Scientist: A tryptophan sits on a strand in the middle of this site, flanked by polar side chains. It belongs to our target, a PrcB C-terminal domain-containing protein from Alphaproteobacteria.

The target sequence is MASCPHVSRDWQAWISAMPGPDAKRTLHITGMVDMPTPGYSVKLVGGPADRMQPPGLRFQLEATPPDGMVTQVITSAEVNYSEPTPYPQVREIMISCGDRPLATITEVPVAQ

The starting nanobody is QVQLVESGGGLVQAGGSLRLSCGASGTIDSYFRIGWYRQASGKQRELVASILNNGHSTYADSVKGRFTISRDNAKNTVYLQMNSLKPEDTAVYYCKAYVEDPDDVPSYWGQGTQVTVSS

Co-folded model of the target and the binder:
Amino acid sequence: MASCPHVSRDWQAWISAMPGPDAKRTLHITGMVDMPTPGYSVKLVGGPADRMQPPGLRFQLEATPPDGMVTQVITSAEVNYSEPTPYPQVREIMISCGDRPLATITEVPVAQ
Amino acid sequence: QVQLVESGGGLVQAGGSLRLSCGASGTIDSYFRIGWYRQASGKQRELVASILNNGHSTYADSVKGRFTISRDNAKNTVYLQMNSLKPEDTAVYYCKAYVEDPDDVPSYWGQGTQVTVSS
């Protein structure tokens, strides 16, 4: 059963476009989420696009609790996403955990 | 393996200025984003500012207008100019670099440099 954070911060996204024979675009998303204990594993899943141009993308945070007993201390966990993308530009990124919206990233610059 | 080294921290009076430097070992041509983060005692680490390789920069609301991030590619260095410092800016400051590597680790942290702002 996934546990969803109430607090997140420091969300950033960008598209890297590497020159050369590997000329490809990679979508990067980073952020921090506050989890109830240390030891959570967090990742972003999804990326379906809406029909606008440039598209907005939707992602779900999946949080997996630690296996054993851990200290009950709120702990920030890093969220990192790095995957190939067909999109030269993205208008925004919407991040949710279940029904809970966490963030909307409205600037997704392209870095070269 | 990339190593990041922060420098420029220290003790300064409120209202003063400091410039932090984040130097990288090796070539930084593949560094697409470099960010400064800070962690005050008893708090979680938070983003302060970041800069892309094309100069696009972002800032936390708490530092807008007071801090400036900049990049000198010839020196493989990213700077954080901190003006109008306040006691709440007291923290360990870390730089973090995102490196495009098709096979491997996307980011690296520095060791941190202490900034202390006295009232």

Colleague: That is the target's Trp14, numbering each chain sequentially rather than by an antibody scheme. The structures here are predicted, and every change in binding is computed from them, not measured.

Scientist: What does Tyr98Phe/Glu100Leu do in the nanobody's CDR3?

Colleague: Tyr98 rests on the target's Trp14 and Thr30, while Glu100 hydrogen-bonds to its Ser16, Thr26 and His28 and touches Met18. The mutant is predicted to bind much worse, with no reliable placement. Leucine cannot make those hydrogen bonds, a plausible cost, though the lost tyrosine hydroxyl may also matter.

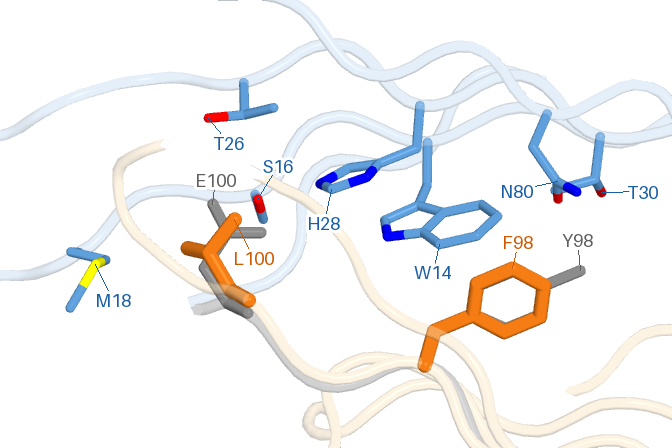
Tyr98Phe/Glu100Leu near target Trp14, Ser16, Thr26 and His28, with old side chains gray, new ones orange and target residues blue. Here and below, any dashes link polar atoms that lie close in one sampled model; some don't hold up in repeat predictions, and the text doesn't count them.

Scientist: And Leu52Ala/Pro102Phe?

Colleague: Leu52, in CDR2, lies against the target's Trp14, Pro109 and Ala111; Pro102, in CDR3, has no lasting contact. Predicted binding is far worse, and the pose is uncertain. Alanine probably leaves that hydrophobic patch uncovered, and removing proline could loosen the loop.

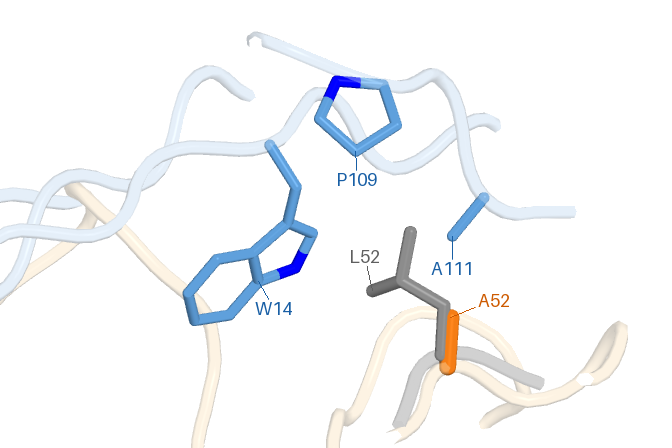
Leu52Ala, overlaid on the starting pose, beside target Trp14, Pro109 and Ala111.

Scientist: What about Asn53Asp/Tyr98Phe?

Colleague: Asn53, in CDR2, hydrogen-bonds to the backbone of the target's Gln112, and Tyr98 lies on Trp14 and Thr30. This pair is predicted to bind worse. Both replacements keep those contacts, so the contacts don't explain it. Aspartate's charge may be unwelcome near the target's C-terminus.

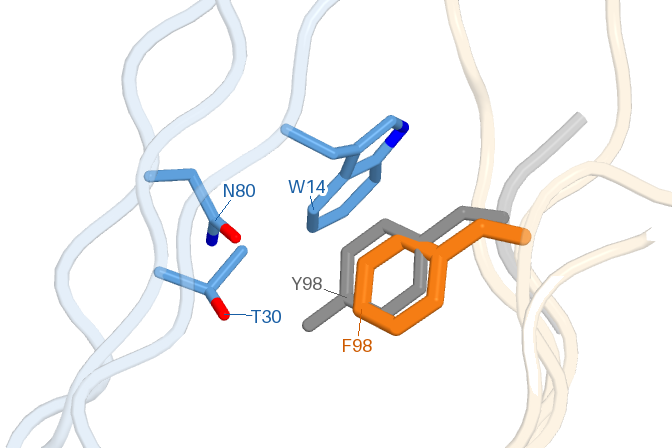
Tyr98Phe with target Trp14, Thr30 and Asn80.

Scientist: Suppose Asn53Asp comes with His56Tyr.

Colleague: Besides Asn53's backbone bond, that alters a CDR2 histidine touching the target's Pro109. The prediction is much worse binding, without a dependable pose. Aspartate is again a suspect, but I cannot separate it from the larger ring.

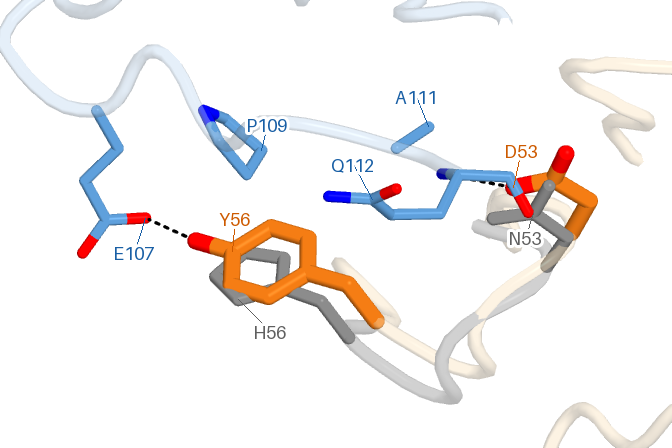
Asn53Asp/His56Tyr near target Glu107, Pro109 and Gln112.

Scientist: And Asn53Asp/Tyr98Arg?

Colleague: The same asparagine changes, along with the ring on the target's Trp14. This is also predicted to bind far worse, and no clear pose emerges. A flexible, charged arginine may replace that ring poorly.

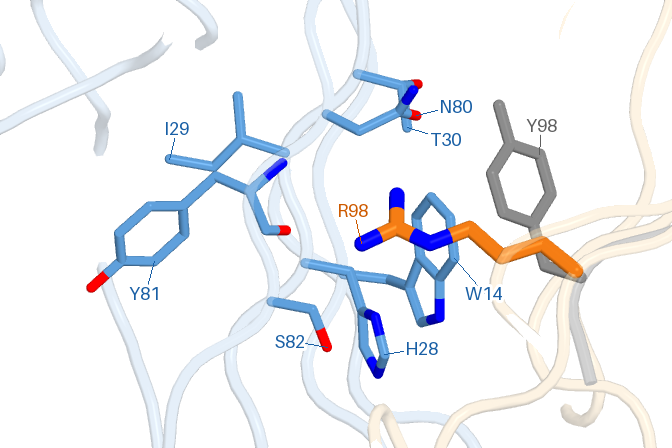
Tyr98Arg, overlaid on the starting pose, near target Trp14, His28, Thr30 and Asn80.

Scientist: How does Arg33Met/Asn54Met fare?

Colleague: Arg33, in CDR1, hydrogen-bonds to the target's Gln12 and leans on Trp14. Asn54, in CDR2, bonds to the backbone of its Val110. Binding is predicted to be much worse, with the placement unresolved. Methionine offers bulk but probably replaces neither hydrogen bond.

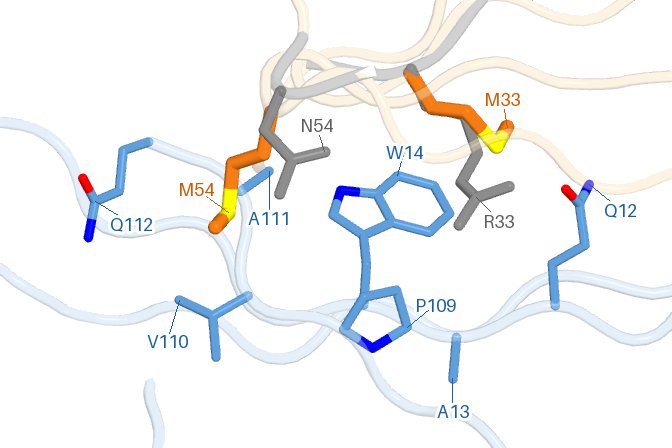
Arg33Met/Asn54Met, overlaid on the starting pose, near target Gln12, Trp14 and Val110.

Scientist: What of Arg33Tyr/His56Met?

Colleague: The old residues meet the target's Gln12 and Trp14, and its Pro109, respectively. The mutant is predicted to bind far worse and has no trustworthy pose. Losing the ring against Pro109 could matter, but either mutation might be responsible.

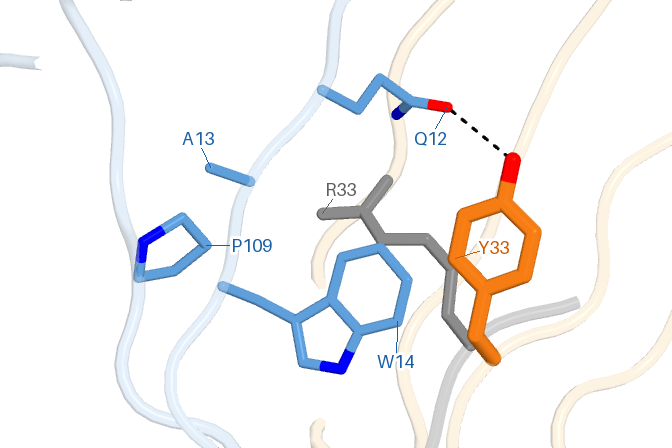
Arg33Tyr with target Gln12, Trp14 and Pro109.

Scientist: And Thr58Ser/Tyr98Ala?

Colleague: Thr58, in CDR2, only grazes the target's Gln12 and Glu107, whereas Tyr98 covers part of Trp14. Much worse binding is predicted, with no settled arrangement. Removing the whole ring seems likelier to hurt than trimming a methyl group.

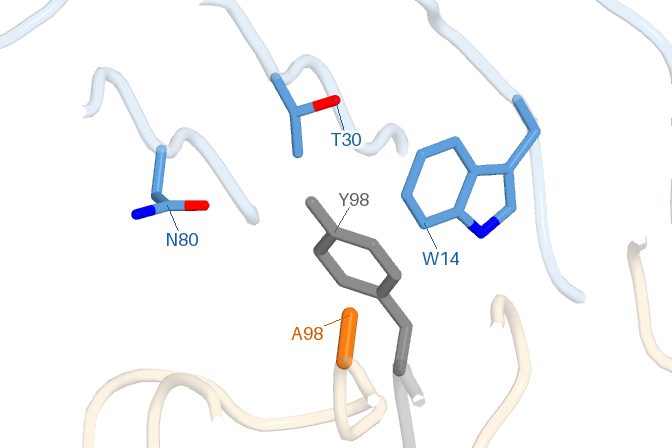
Tyr98Ala with target Trp14, Thr30 and Asn80.

Scientist: What happens with His56Met/Thr58Arg?

Colleague: That changes the contact with the target's Pro109 and the light touch on Gln12 and Glu107. It is predicted to bind far worse, again with an uncertain pose. Arginine may crowd the site, though methionine at 56 has now accompanied a large loss with different partners.

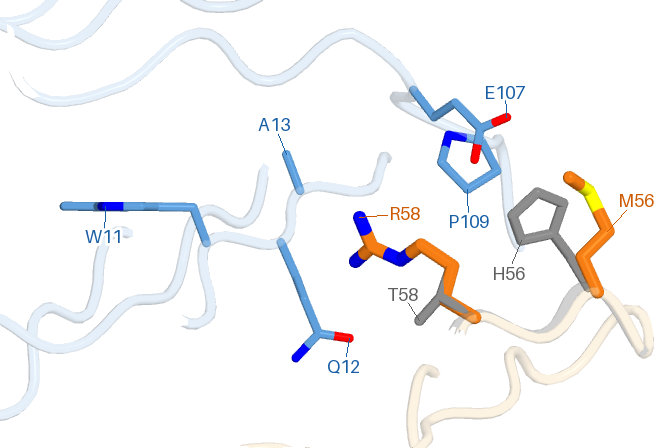
His56Met/Thr58Arg, overlaid on the starting pose, near target Gln12, Glu107 and Pro109.

Scientist: And Arg33Leu/Leu52Thr?

Colleague: Both original residues touch the target's Trp14, and Arg33 also bonds to Gln12. Predicted binding is worse, and the pose is unreliable. Leucine cannot supply that bond, while the shorter threonine probably covers less hydrophobic surface.

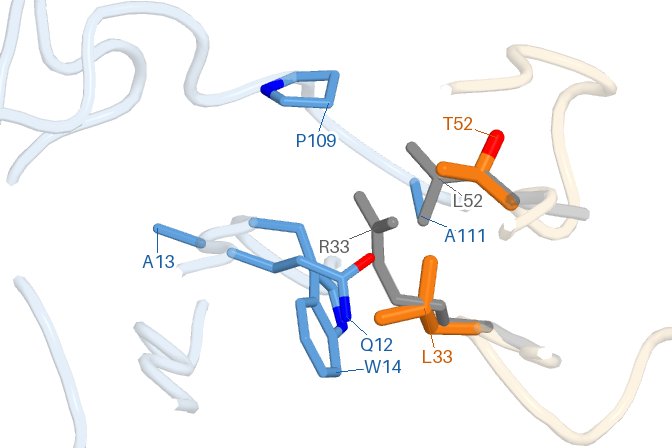
Arg33Leu/Leu52Thr, overlaid on the starting pose, near target Gln12, Trp14 and Pro109.

Scientist: What does Phe32Val/Arg33Tyr do in CDR1?

Colleague: Phe32 spans the target's Ser16, Met18, Ala111 and Gln112, and Arg33 engages Gln12 and Trp14. This mutant is predicted to bind much better and becomes the working design. Val32 touches only Ser16, while Tyr33 keeps arginine's contacts. The nanobody's Asn54 now reaches target Ala111, and its Thr58 and Lys96 bond to target Gln12 and Thr30 respectively, although Glu100 loses its bond to His28. Perhaps the smaller valine lets the loops settle differently. Tyr33 fared badly alongside Met56, so context appears to matter, and neither mutation gets sole credit.

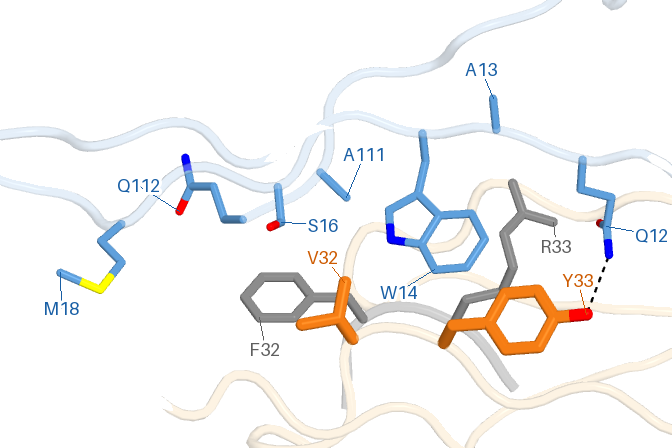
Phe32Val/Arg33Tyr with target Gln12, Trp14, Ser16 and Met18.

Scientist: From there, what about Tyr33Leu/Ser50Asn?

Colleague: Tyr33 and CDR2's Ser50 both hydrogen-bond to the target's Gln12. The pair is predicted to bind far worse. Asn50 keeps its bond, but Leu33 only touches Trp14. Glu100 regains target His28, yet the nanobody's Lys96, Tyr98 and Trp109 lose bonds to target Thr30, Asn80 and Glu78, respectively. That suggests a shift across the interface.

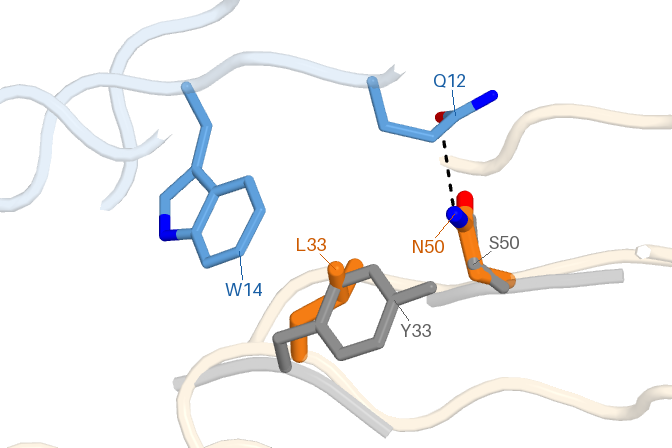
Tyr33Leu/Ser50Asn with target Gln12 and Trp14.

Scientist: And Tyr33His/Tyr98His?

Colleague: Both tyrosines lie on the target's Trp14; Tyr33 bonds to Gln12, and Tyr98 by now to Thr30 and Asn80. Predicted binding is essentially unchanged, so the working design stays. Both histidines touch Trp14, with His33 bonding to target Gln12 and His98 to His28 and Ser82. Polar rings seem able to fill both roles.

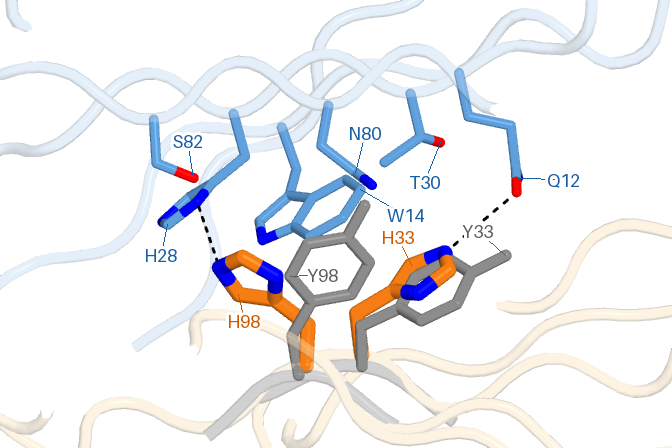
Tyr33His/Tyr98His with target Gln12, Trp14, His28 and Ser82.

Scientist: How about His56Tyr/Pro106Asp?

Colleague: His56 rests on the target's Pro109, and Pro106, in CDR3, has no persistent partner. The mutant is predicted to bind better, and both mutations join the working design. Tyr56 keeps Pro109 and adds a hydrogen bond to target Glu107, though the nanobody's Asn53 loses its backbone bond. Tyrosine's longer reach may help, but Asp106, despite making no steady contact, could influence the loop.

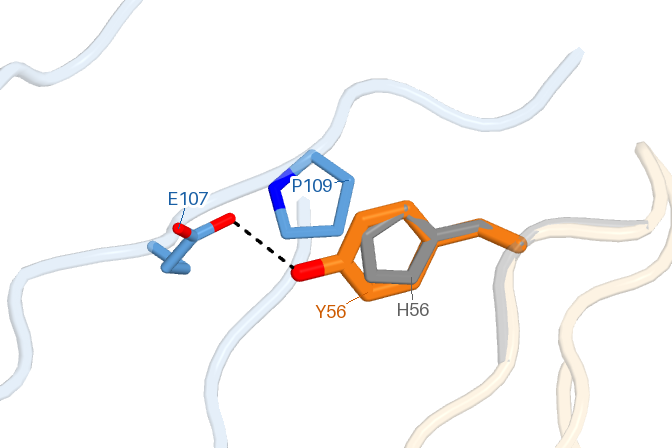
His56Tyr with target Glu107 and Pro109.

Scientist: And Asn54Glu/Tyr98Trp?

Colleague: Asn54 bonds to the target's Val110 backbone and touches Ala111; Tyr98 lies on Trp14 and bonds to Thr30 and Asn80. Much worse binding is predicted. The new residues still pack against the target, but those bonds disappear, as do the nanobody's Lys96 and Trp109 bonds to target Thr30 and Glu78. Glutamate cannot donate a hydrogen bond as asparagine can, and tryptophan may be too bulky.

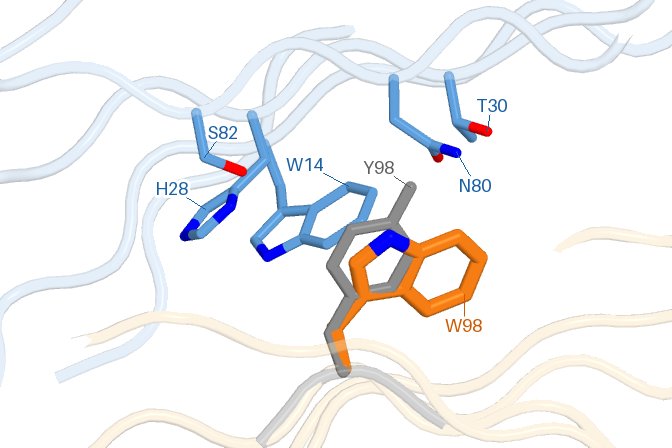
Tyr98Trp with target Trp14, Thr30 and Asn80.

Scientist: What about Ser30Asn/Tyr98Phe?

Colleague: The nanobody's Ser30, in CDR1, has no stable contact, while Tyr98 has its packing and bonds as before. This one is predicted to bind better and becomes the working design. Asn30 likewise finds no steady partner, and Phe98 packs against target Trp14, Thr30 and Asn80. The nanobody's Ser107 now bonds to Asn80, while its framework Gln44 loses some contact with target Ile74 and Ser76. The hydroxyl seems dispensable here, although Phe98 accompanied losses earlier and Asn30 may contribute.

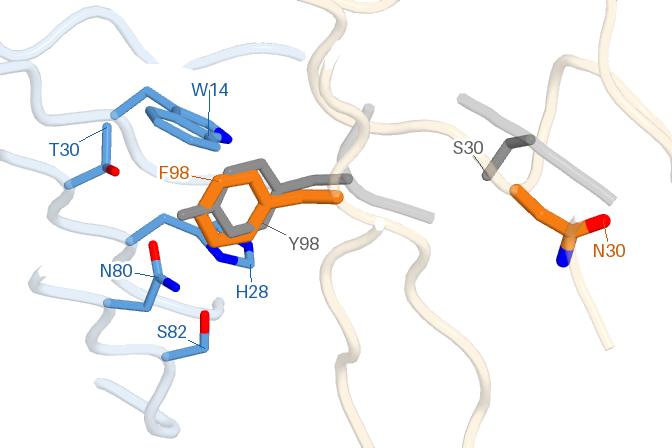
Ser30Asn/Tyr98Phe with target Trp14, Thr30 and Asn80.

Scientist: And Tyr33Arg/Glu100Leu?

Colleague: Tyr33 engages the target's Gln12 and Trp14, and Glu100 bonds to its Ser16 and Thr26. The mutant is predicted to bind far worse. Arg33 touches only Trp14 and Leu100 only Met18, while the nanobody's Lys96, Phe98 and Ser107 lose contacts with target Thr30 or Asn80. Lost polar anchoring is a likely cause.

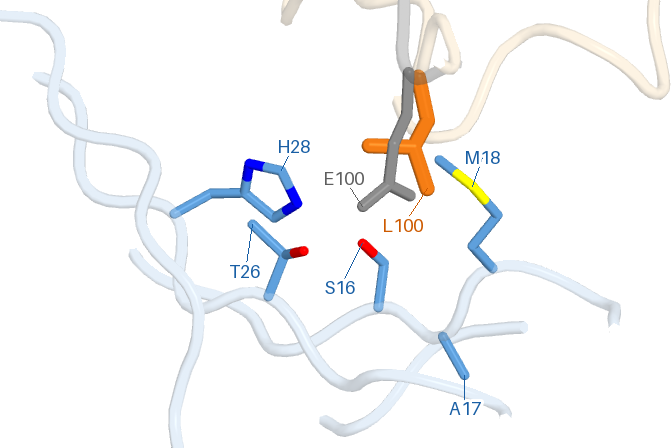
Glu100Leu with target Ser16, Met18 and Thr26.

Scientist: What does Asn54His/Ser107Tyr do?

Colleague: Asn54 holds the target's Val110 backbone, and Ser107, in CDR3, bonds to its Asn80. Predicted binding is much worse, with no convincing pose. Rings may not fit where these small polar residues sit.

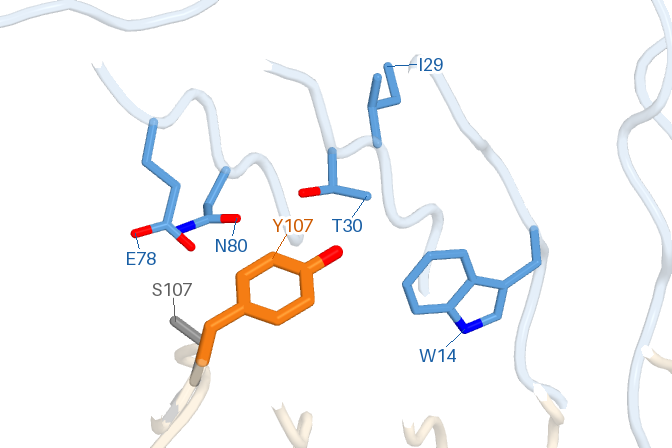
Ser107Tyr, overlaid on the working design's pose, near target Thr30, Glu78 and Asn80.

Scientist: Which design comes out best overall?

Colleague: The one carrying Ser30Asn/Phe32Val/Arg33Tyr/His56Tyr/Tyr98Phe/Pro106Asp. It is predicted to bind far better than the start, with a confidently modelled interface.

Its sequence is QVQLVESGGGLVQAGGSLRLSCGASGTIDNYVYIGWYRQASGKQRELVASILNNGYSTYADSVKGRFTISRDNAKNTVYLQMNSLKPEDTAVYYCKAFVEDPDDVDSYWGQGTQVTVSS

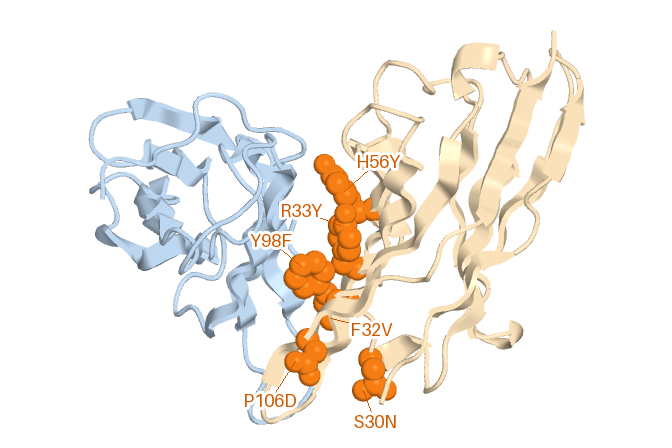
The final complex, with the target pale blue, the nanobody pale orange and side chains that differ from the start as orange spheres.

Scientist: So what does this target want from a binder?

Colleague: The predictions favor surrounding its Trp14 with leucine at nanobody position 52 and moderately sized rings at 33 and 98. The ring at 33 does best when it can also bond to target Gln12, alongside the nanobody's Ser50 and Thr58. Valine suits position 32 next to Tyr33, and tyrosine at 56 reaches both target Pro109 and Glu107.

Around that core, they favor polar partners: Asn54 for the target's Val110 backbone, Glu100 for its Ser16 and Thr26, Ser107 for its Asn80, and Lys96 for a salt bridge to its Glu78. Framework Gln44, Leu47 and Trp109 also contact the target, though they and Lys96 are never varied.

They disfavor leucine or methionine at 33, shrinking 52, aspartate at 53, replacing Asn54, methionine at 56, alanine, arginine or tryptophan at 98, and leucine at 100. Every mutation comes paired with another, so each of these preferences remains an inference.